User: A phenylalanine sits between a proline and an isoleucine in a loop of my target, a bacterial rRNA maturation factor. How does an 83-residue minibinder meet that loop and its surroundings?

Target: MIKVNVYKQSNYPIKATKIKAVVQLVLEKNGIMSDSTVEVALVGRKKIAELAMSYLGESEQVAGEHPVLAFPDSEIDQPFIYQPGHDLYLGEIIIGYPKAVETANTSGKLVEQVVLELAEHGALHLAGIHHD

Starting binder: SLKKIMQLAYNEGLTPKETFDLVLDALSGILTEKSKKKIKEAFEDVPNDFKLEGDDEDPKNKKMGILPFRLLQYEVIRVIKNQ

Modelled complex:
């Protein structure tokens, strides 16, 4: 079973159940068969920039422009705590909500549609790392 | 080490306040008062900034998910490196 936990930094009007369903479907279709956990967060521009700077070593100038980040779990190089037990911790998908709004406005899509597409993209990234 | 302390707190299901107290108890000898204040603020802010969807209870009184724990661990590391 793939457990998806959804977090929001603000009251973003996006249905978490849709995010969970998209992430679960993508991971299952891409060969994630073990009991697993994924964390998904909707955050503002400042927070996604902080994470890009911290995890990817990016400059402040480019770090806030990410629409989505995916951080696969790595036991060897990871300084952070891990999920104990039998479940595989796949990692985190961080979605920049303000950038999703910008993309929706320029593409003529609903914001929720863009958020779901970003969640799908992040899930594919996690599946590619953990599937190999 | 900080990783071991945070891992124990996560495994035992400690609240943000309980986790902060454990971290402070273990690291007070190397933390300045300014650093203690910054870390306290992080332990107050991160649970509220990353509220789990579908949970109506105050995040201060509940077990945190692994994402907020990782963010708090990072913040402690950053504060120590900068003091």
């Amino acid at each position: 079973m793939i457990k998806v936990n959804v977090y929001k930094q603000s009251n973003y009007p996006i249905k978490a159940t849709k995010i969970k369903a998209v992430v679960q479907l993508v991971l299952e279709k891409n060969g994630i068969m073990s009991d697993s956990t994924v964390e998904v967060a909707l955050v503002g521009r400042k927070k996604i920039a902080e994470l890009a700077m911290s995890y990817l070593g990016e400059s402040e100038q480019v770090a806030g422009e990410h629409p989505v980040l995916a951080f696969p779990d790595s036991e060897i190089d990871q300084p952070f705590i891990y999920q104990p037990g039998h479940d595989l911790y796949l990692g985190e998908i961080i979605i920049g909500y303000p950038k999703a709004v910008e993309t929706a406005n320029t593409s003529g899509k609903l914001v929720e549609q863009v958020v779901l597409e970003l969640a799908e993209h992040g899930a594919l990234h996690l599946a590619g790392i953990h599937h190999d | 080490s900080l990783k071991k302390i945070m891992q124990l707190a996560y495994n035992e299901g400690l609240t943000p306040k309980e986790t902060f107290d454990l971290v402070l108890d273990a690291l007070s000898g190397i933390l300045t008062e300014k650093s203690k204040k910054k870390i306290k603020e992080a332990f107050e802010d991160v649970p509220n900034d990353f509220k789990l969807e579908g949970d109506d209870e105050d995040p201060k009184n509940k077990k945190m998910g692994i994402l907020p724990f990782r963010l708090l661990q990072y913040e402690v590391i950053r504060v120590i490196k900068n003091q």

Reply: That residue is the target's Phe80, and the binder's first and fourth helices gather around its loop. A binder loop also runs along the target strand spanning Asn5 to Lys8. All structures and outcomes here come from computer prediction, with nothing measured in a lab.

User: The first step is L52I. In the binder's loop, Leu52 rests against the target's Asn5 and Tyr7. What happens?

Reply: The modelled interaction gets weaker, and Ile52 cannot be placed reliably. Isoleucine branches closer to the backbone, which may fit this strand poorly. The starting design remains the running best.

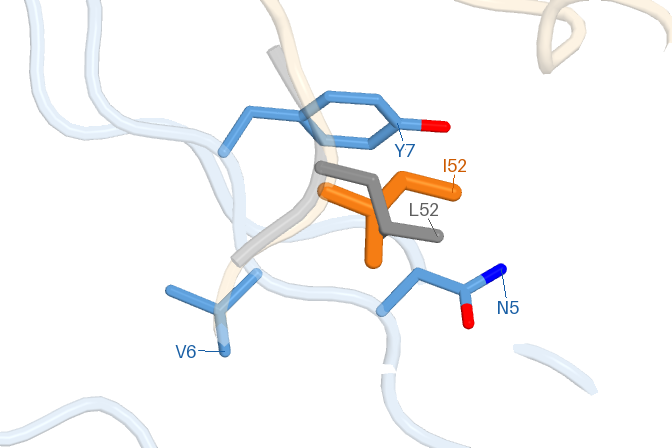
L52I beside the target's Asn5, Val6 and Tyr7, with the old side chain gray, the new one orange and target residues blue. The close-ups each come from a single predicted structure, whose polar contacts are dashed; the description keeps to bonds found in a majority of the models.

User: What about D49H? Asp49, in the binder's third helix, touches the target's Gln9.

Reply: The predicted effect is negative, so Asp49 stays. The binding arrangement is uncertain, but losing a small acidic side chain near the target's lysines could be the cost.

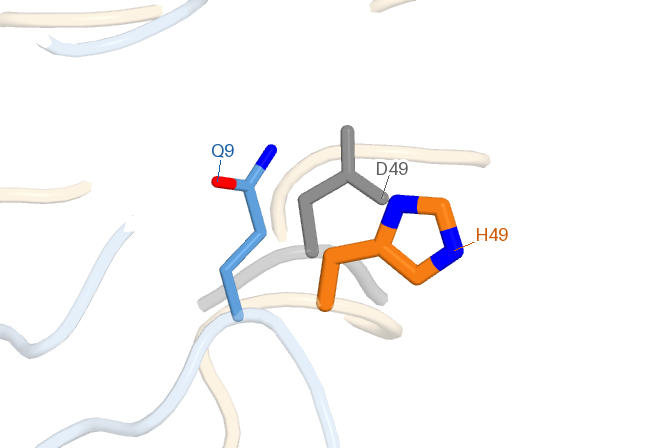
D49H beside the target's Gln9.

User: Suppose F50P joins L52I. The binder's Phe50, also in the loop, contacts the target's Tyr7, Ala41, Val43 and Lys47, while Leu52 meets Asn5 and Tyr7.

Reply: The pair is predicted to destabilize the complex and is dropped, with no dependable placement. Proline removes an aromatic ring and constrains the backbone, but L52I is unfavorable alone, so proline's share is unknown.

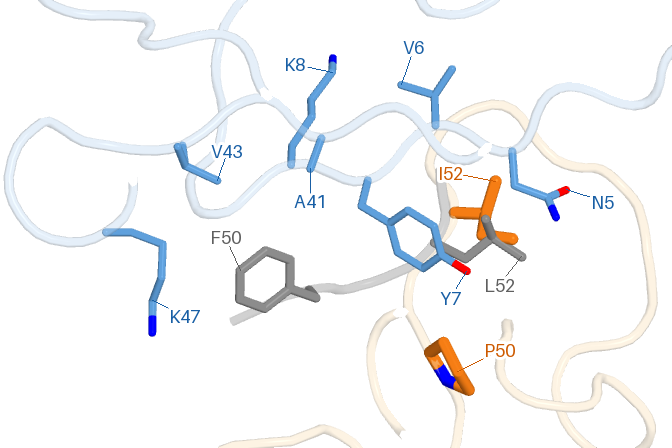
F50P and L52I, overlaid on the earlier pose, near the target's Asn5, Tyr7, Ala41, Val43 and Lys47.

User: In the binder's fourth helix, Tyr74 hydrogen-bonds to the target's Ser54 and lies against it and Phe80. How does Y74F fare?

Reply: The modelled interaction is essentially unchanged, and the running best keeps tyrosine. Phe74 loses the hydrogen bond but touches the target's Ser54, Tyr55 and Phe80, suggesting that the ring matters more than the hydroxyl.

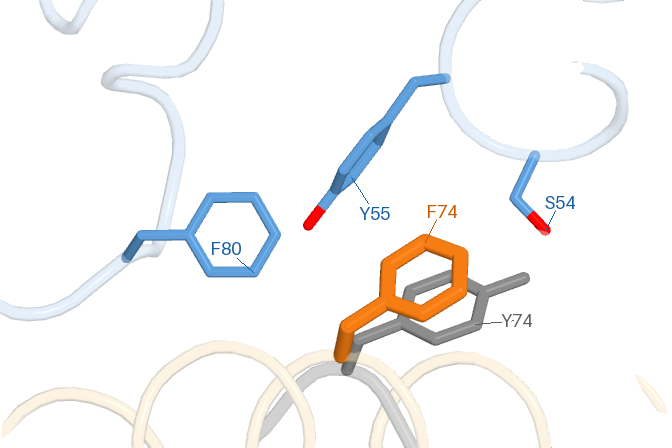
Y74F with the target's Ser54, Tyr55 and Phe80.

User: And F50Q with L52H? These replace the binder's Phe50 and Leu52, which flank the target's Tyr7.

Reply: Together they weaken the modelled interaction, so both original residues stay. No trustworthy arrangement emerges. More polar side chains probably cover this largely nonpolar patch less well, though the two effects cannot be separated.

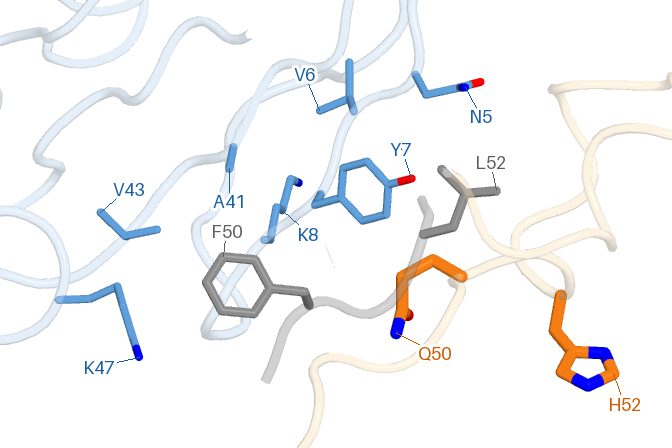
F50Q and L52H, overlaid on the earlier pose, near the target's Asn5, Tyr7, Ala41, Val43 and Lys47.

User: Q7R changes the binder's first helix, where Gln7 touches the target's Ile81 and Tyr82 and hydrogen-bonds to the latter's backbone. Does it matter?

Reply: The predicted effect is about neutral, and Gln7 is retained. The variant's position on the target is uncertain, so whether arginine makes equivalent contacts remains open.

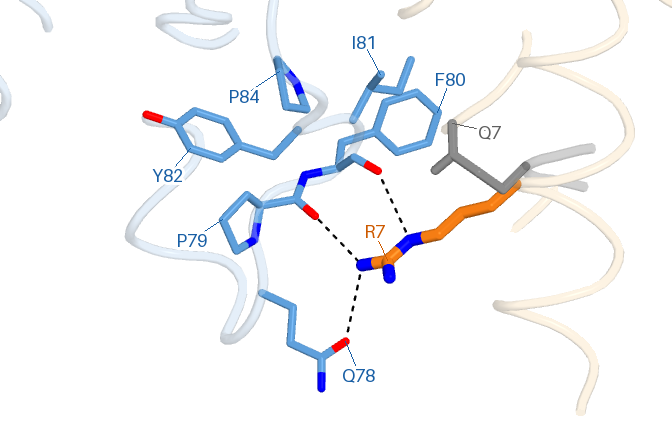
Q7R along the target's loop, including Phe80, Ile81 and Tyr82.

User: Take K3R with E75K. Lys3, in the binder's first helix, touches the target's Pro79, while Glu75, in the fourth, has no steady partner.

Reply: This combination is predicted to stabilize the complex and becomes the running best. Arg3 reaches the target's Pro79 and Phe80. Lys75 forms a salt bridge with the target's Glu50, although it also lies near the like-charged Lys47. The binder's Leu67 shifts from the target's Tyr7 toward Ile94. Broader loop coverage or the new charge pair could explain the gain, but neither mutation is isolated.

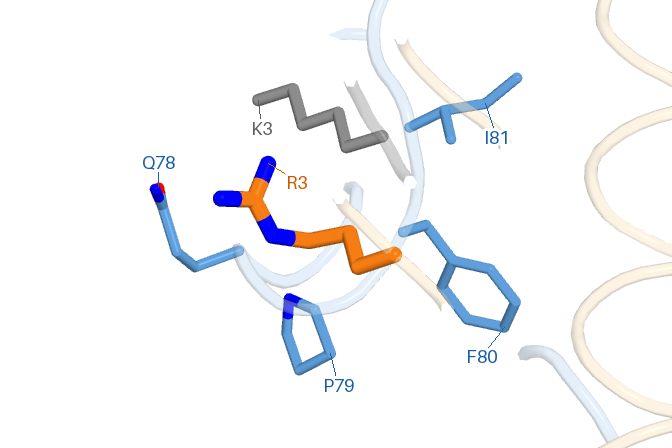
K3R near the target's Gln78, Pro79, Phe80 and Ile81.

User: What does K51N do? The binder's loop residue Lys51 has a backbone-to-backbone hydrogen bond with the target's Lys8.

Reply: The modelled interaction gets much weaker, so Lys51 stays. Asn51 has no reliable placement. A backbone bond does not require lysine, but asparagine may favor a loop shape less suited to strand pairing.

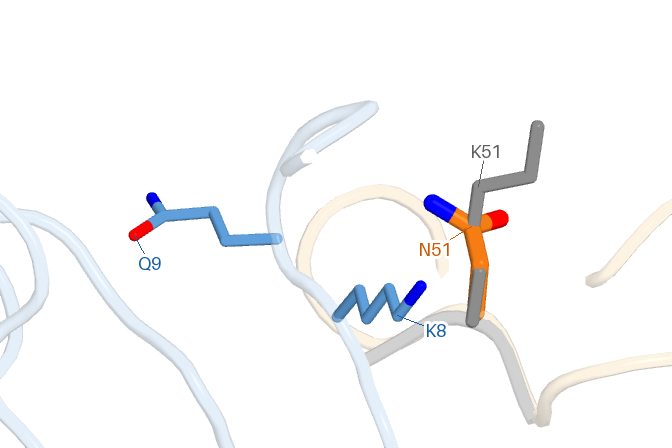
K51N beside the target's Lys8 and Gln9.

User: Then consider E53K. In the same binder loop, Glu53 pairs its backbone with the target's Val6, touches Val6, Lys8 and Ala16, and makes a salt bridge with Lys8.

Reply: The predicted effect is strongly negative, and the mutation is discarded. The structure is uncertain, but the charge reversal would plausibly replace attraction to the target's Lys8 with repulsion.

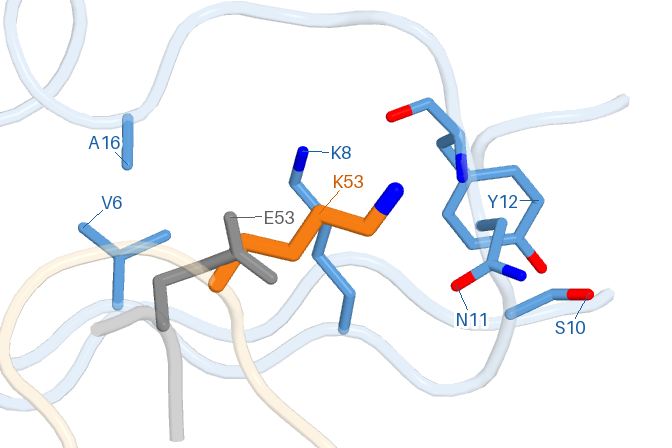
E53K, overlaid on the earlier pose, near the target's Val6, Lys8 and Ala16.

User: How about D49Y with F69N? The binder's Asp49 now pairs its backbone with the target's Gln9 and forms a salt bridge with Lys47. Phe69, in the binder's fourth helix, leans on the target's Ile81.

Reply: A large destabilization is predicted, with no clear docking arrangement, so neither is kept. Losing the acid could hurt, as with D49H, but so could putting polar asparagine beside a hydrophobic loop.

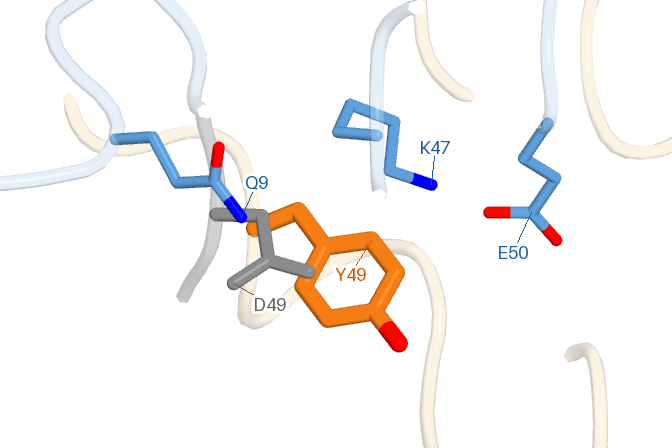
D49Y near the target's Gln9, Lys47 and Glu50.

User: F69L alone also replaces the binder ring that touches the target's Ile81. What follows?

Reply: The modelled interaction gets stronger, making this the running best. Leu69 only grazes the target's Phe80. The binder's Arg3 trades the target's Pro79 and Phe80 for Gln78, and the binder's Gln7 leaves Ile81. These contacts don't explain the gain, though a smaller hydrophobic side chain might let the helices settle differently.

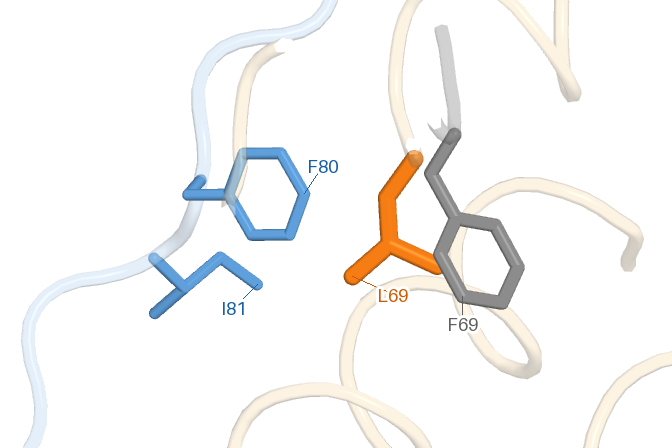
F69L beside the target's Phe80 and Ile81.

User: What about K51N in this background, where the binder's Lys51 still pairs with the backbone of the target's Lys8?

Reply: Its predicted effect is negative, though less severe than before, and lysine stays. Asn51 keeps the backbone bond. The binder's Met6 gains contact with the target's Phe80, while Tyr74 loses the target's Ser54. Evidently that backbone bond alone does not account for the preference for lysine.

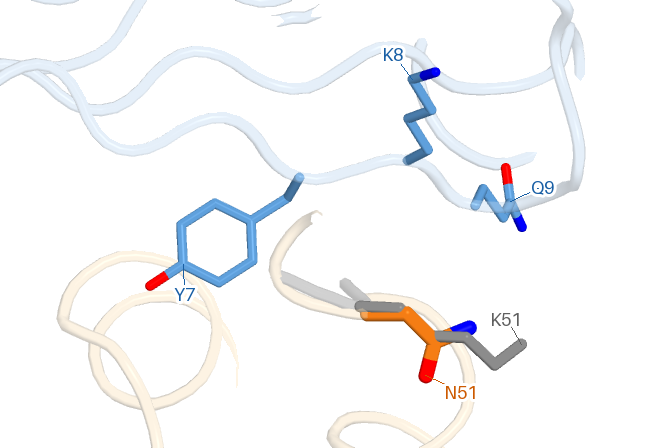
K51N with the target's Tyr7, Lys8 and Gln9.

User: Another step combines E53W and L71K. The binder's Glu53 holds the target's Val6 backbone and Lys8 side chain, and Leu71, in the fourth helix, touches the target's Glu50 and Leu51.

Reply: The modelled interaction becomes far weaker, and both are set aside. Neither new residue can be positioned with confidence. Tryptophan gives up a salt bridge, while Lys71 would bring positive charge near the target's Lys47. Either might be responsible.

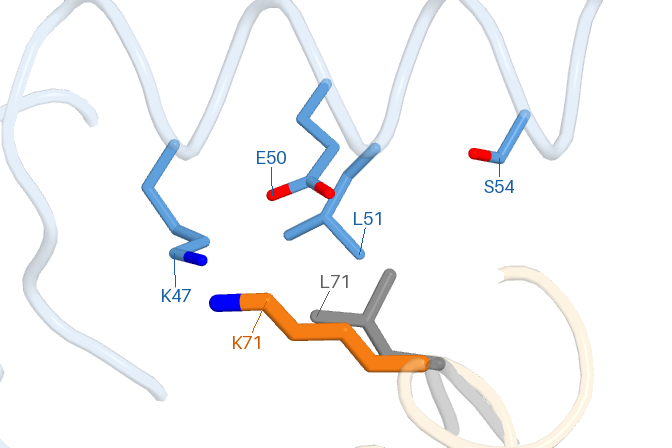
L71K, overlaid on the earlier pose, near the target's Lys47, Glu50, Leu51 and Ser54.

User: And L71D, replacing that same binder leucine against the target's Glu50 and Leu51?

Reply: It is predicted to stabilize the complex and joins the running best. Asp71 keeps contact with the target's Leu51 and forms a salt bridge with Lys47, which probably outweighs sitting near the negative Glu50. Elsewhere, the binder's Lys51 gains a hydrogen bond to the backbone of the target's Gln9.

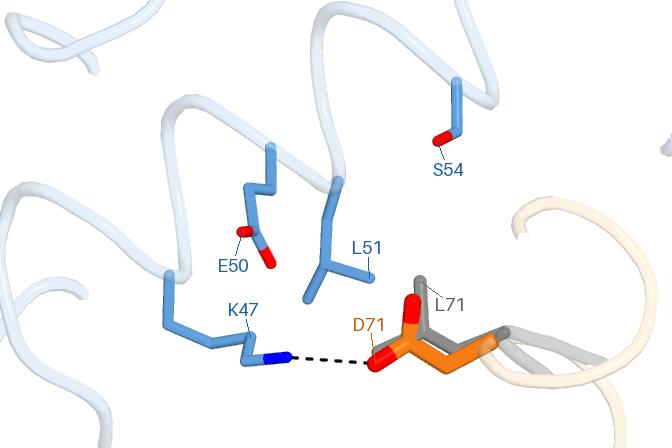
L71D with the target's Lys47, Glu50, Leu51 and Ser54.

User: What comes of N11S with Q73M? Asn11, in the binder's first helix, brushes the target's Ile81, Tyr82 and Pro84. Gln73, in the fourth, hydrogen-bonds to the target's Gln78.

Reply: The prediction barely moves, and the running best stands. Ser11 has no steady contact, while Met73 lies against the target's Phe80. Nonpolar packing may offset the lost hydrogen bond.

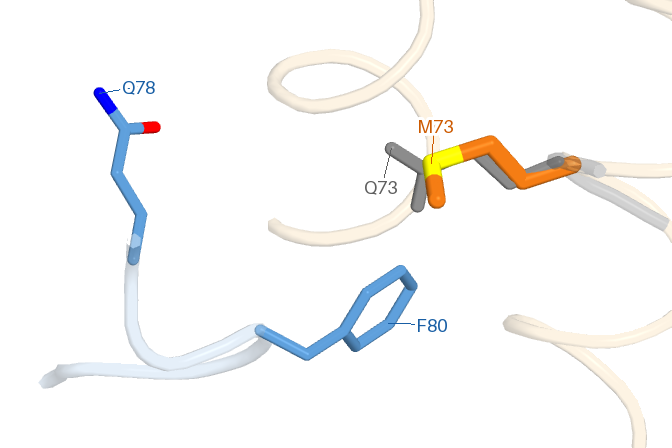
Q73M near the target's Gln78 and Phe80.

User: E41K reverses a charge in the binder's third helix, where Glu41 has no lasting target contact. Any effect?

Reply: The modelled interaction weakens, so Glu41 stays. Lys41 finds no partner either, but the binder's Lys51 and Arg70 lose hydrogen bonds to the target's Gln9 backbone and Tyr55, respectively. Any cause is probably indirect.

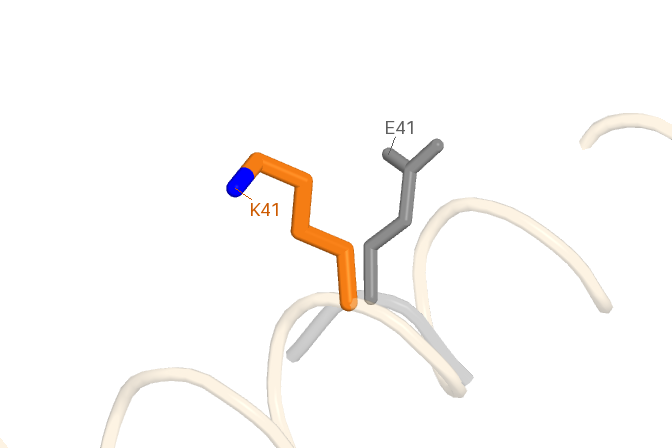
E41K, with no target residue close enough to draw.

User: And K81E? Lys81, in the binder's fourth helix, likewise makes no consistent contact.

Reply: The predicted effect is positive, and Glu81 enters the running best without gaining a partner itself. The binder's Arg3 regains the target's Phe80 and Phe50 regains Lys47, while the binder's Arg78 loses a hydrogen bond to the target's Ser54. Overall charge or helix positioning may contribute, but the contacts leave the reason unsettled.

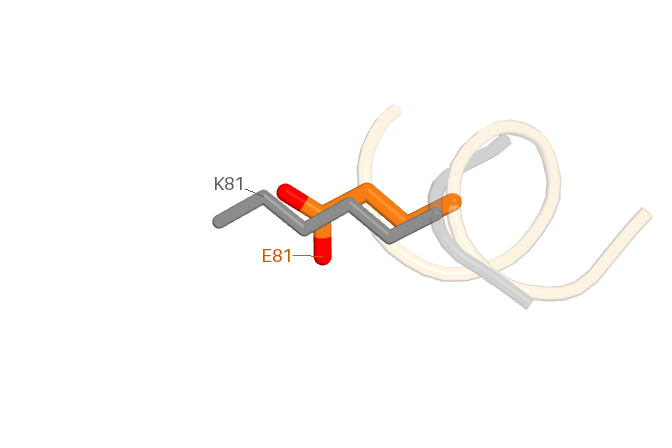
K81E, with no target residue near enough to show.

User: What if K51N accompanies I77T? The binder's Lys51 now bonds to the backbones of the target's Lys8 and Gln9, while Ile77, in the fourth helix, has no steady target contact.

Reply: The pair is predicted to destabilize the complex greatly and is not kept. Asn51 bonds to the target's Lys8 backbone but no longer to Gln9, and Thr77 has no partner. The binder's Arg3 and Tyr74 lose the target's Phe80 and Tyr55, respectively. K51N is unfavorable alone, but threonine may add to the cost by disturbing the helix.

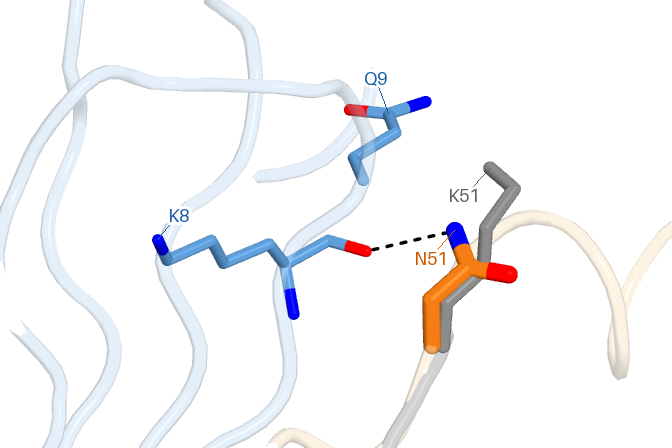
K51N next to the target's Lys8 and Gln9.

User: Which design is best overall, and what does this target want?

Reply: The best carries K3R, F69L, L71D, E75K and K81E. Its modelled interaction is far stronger than the starting design's, and its interface is predicted with confidence.

Final binder: SLRKIMQLAYNEGLTPKETFDLVLDALSGILTEKSKKKIKEAFEDVPNDFKLEGDDEDPKNKKMGILPLRDLQYKVIRVIENQ

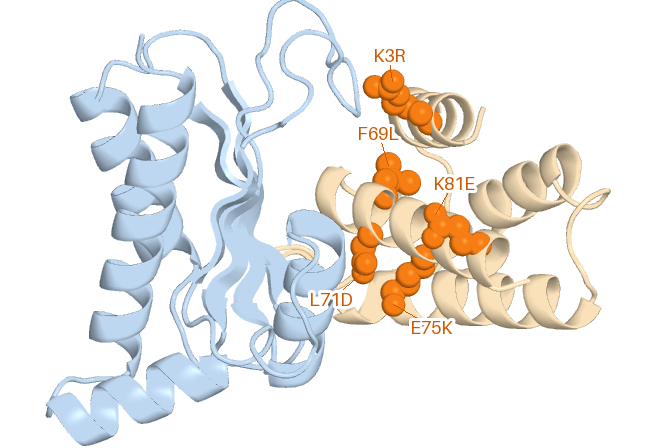
The whole final complex, with the target pale blue, the binder pale orange and side chains that differ from the start as orange spheres.

The predictions favor a binder loop paired with the target's strand at Val6 and Lys8. It prefers Phe50 and Leu52 against the target's Tyr7, lysine at binder position 51, and acidic Glu53 facing the target's Lys8. On the target's helix, Lys47 suits the binder's Asp49 and Asp71, Glu50 pairs with the binder's Lys75, and Ser54 accepts either tyrosine or phenylalanine at binder position 74.

The target's Phe80 is surrounded by the binder's Arg3, Met6, Ile66, Leu69, Arg70 and Gln73, with leucine favored over phenylalanine at 69. The binder's Arg70 also forms salt bridges with the target's Asp73 and Glu92, though it is never varied here.

The predictions argue against isoleucine at binder position 52, asparagine at 51, a more polar pair at 50 and 52, and losing the acids at 49 and 53. Even away from the interface, they favor glutamate over lysine at binder positions 41 and 81.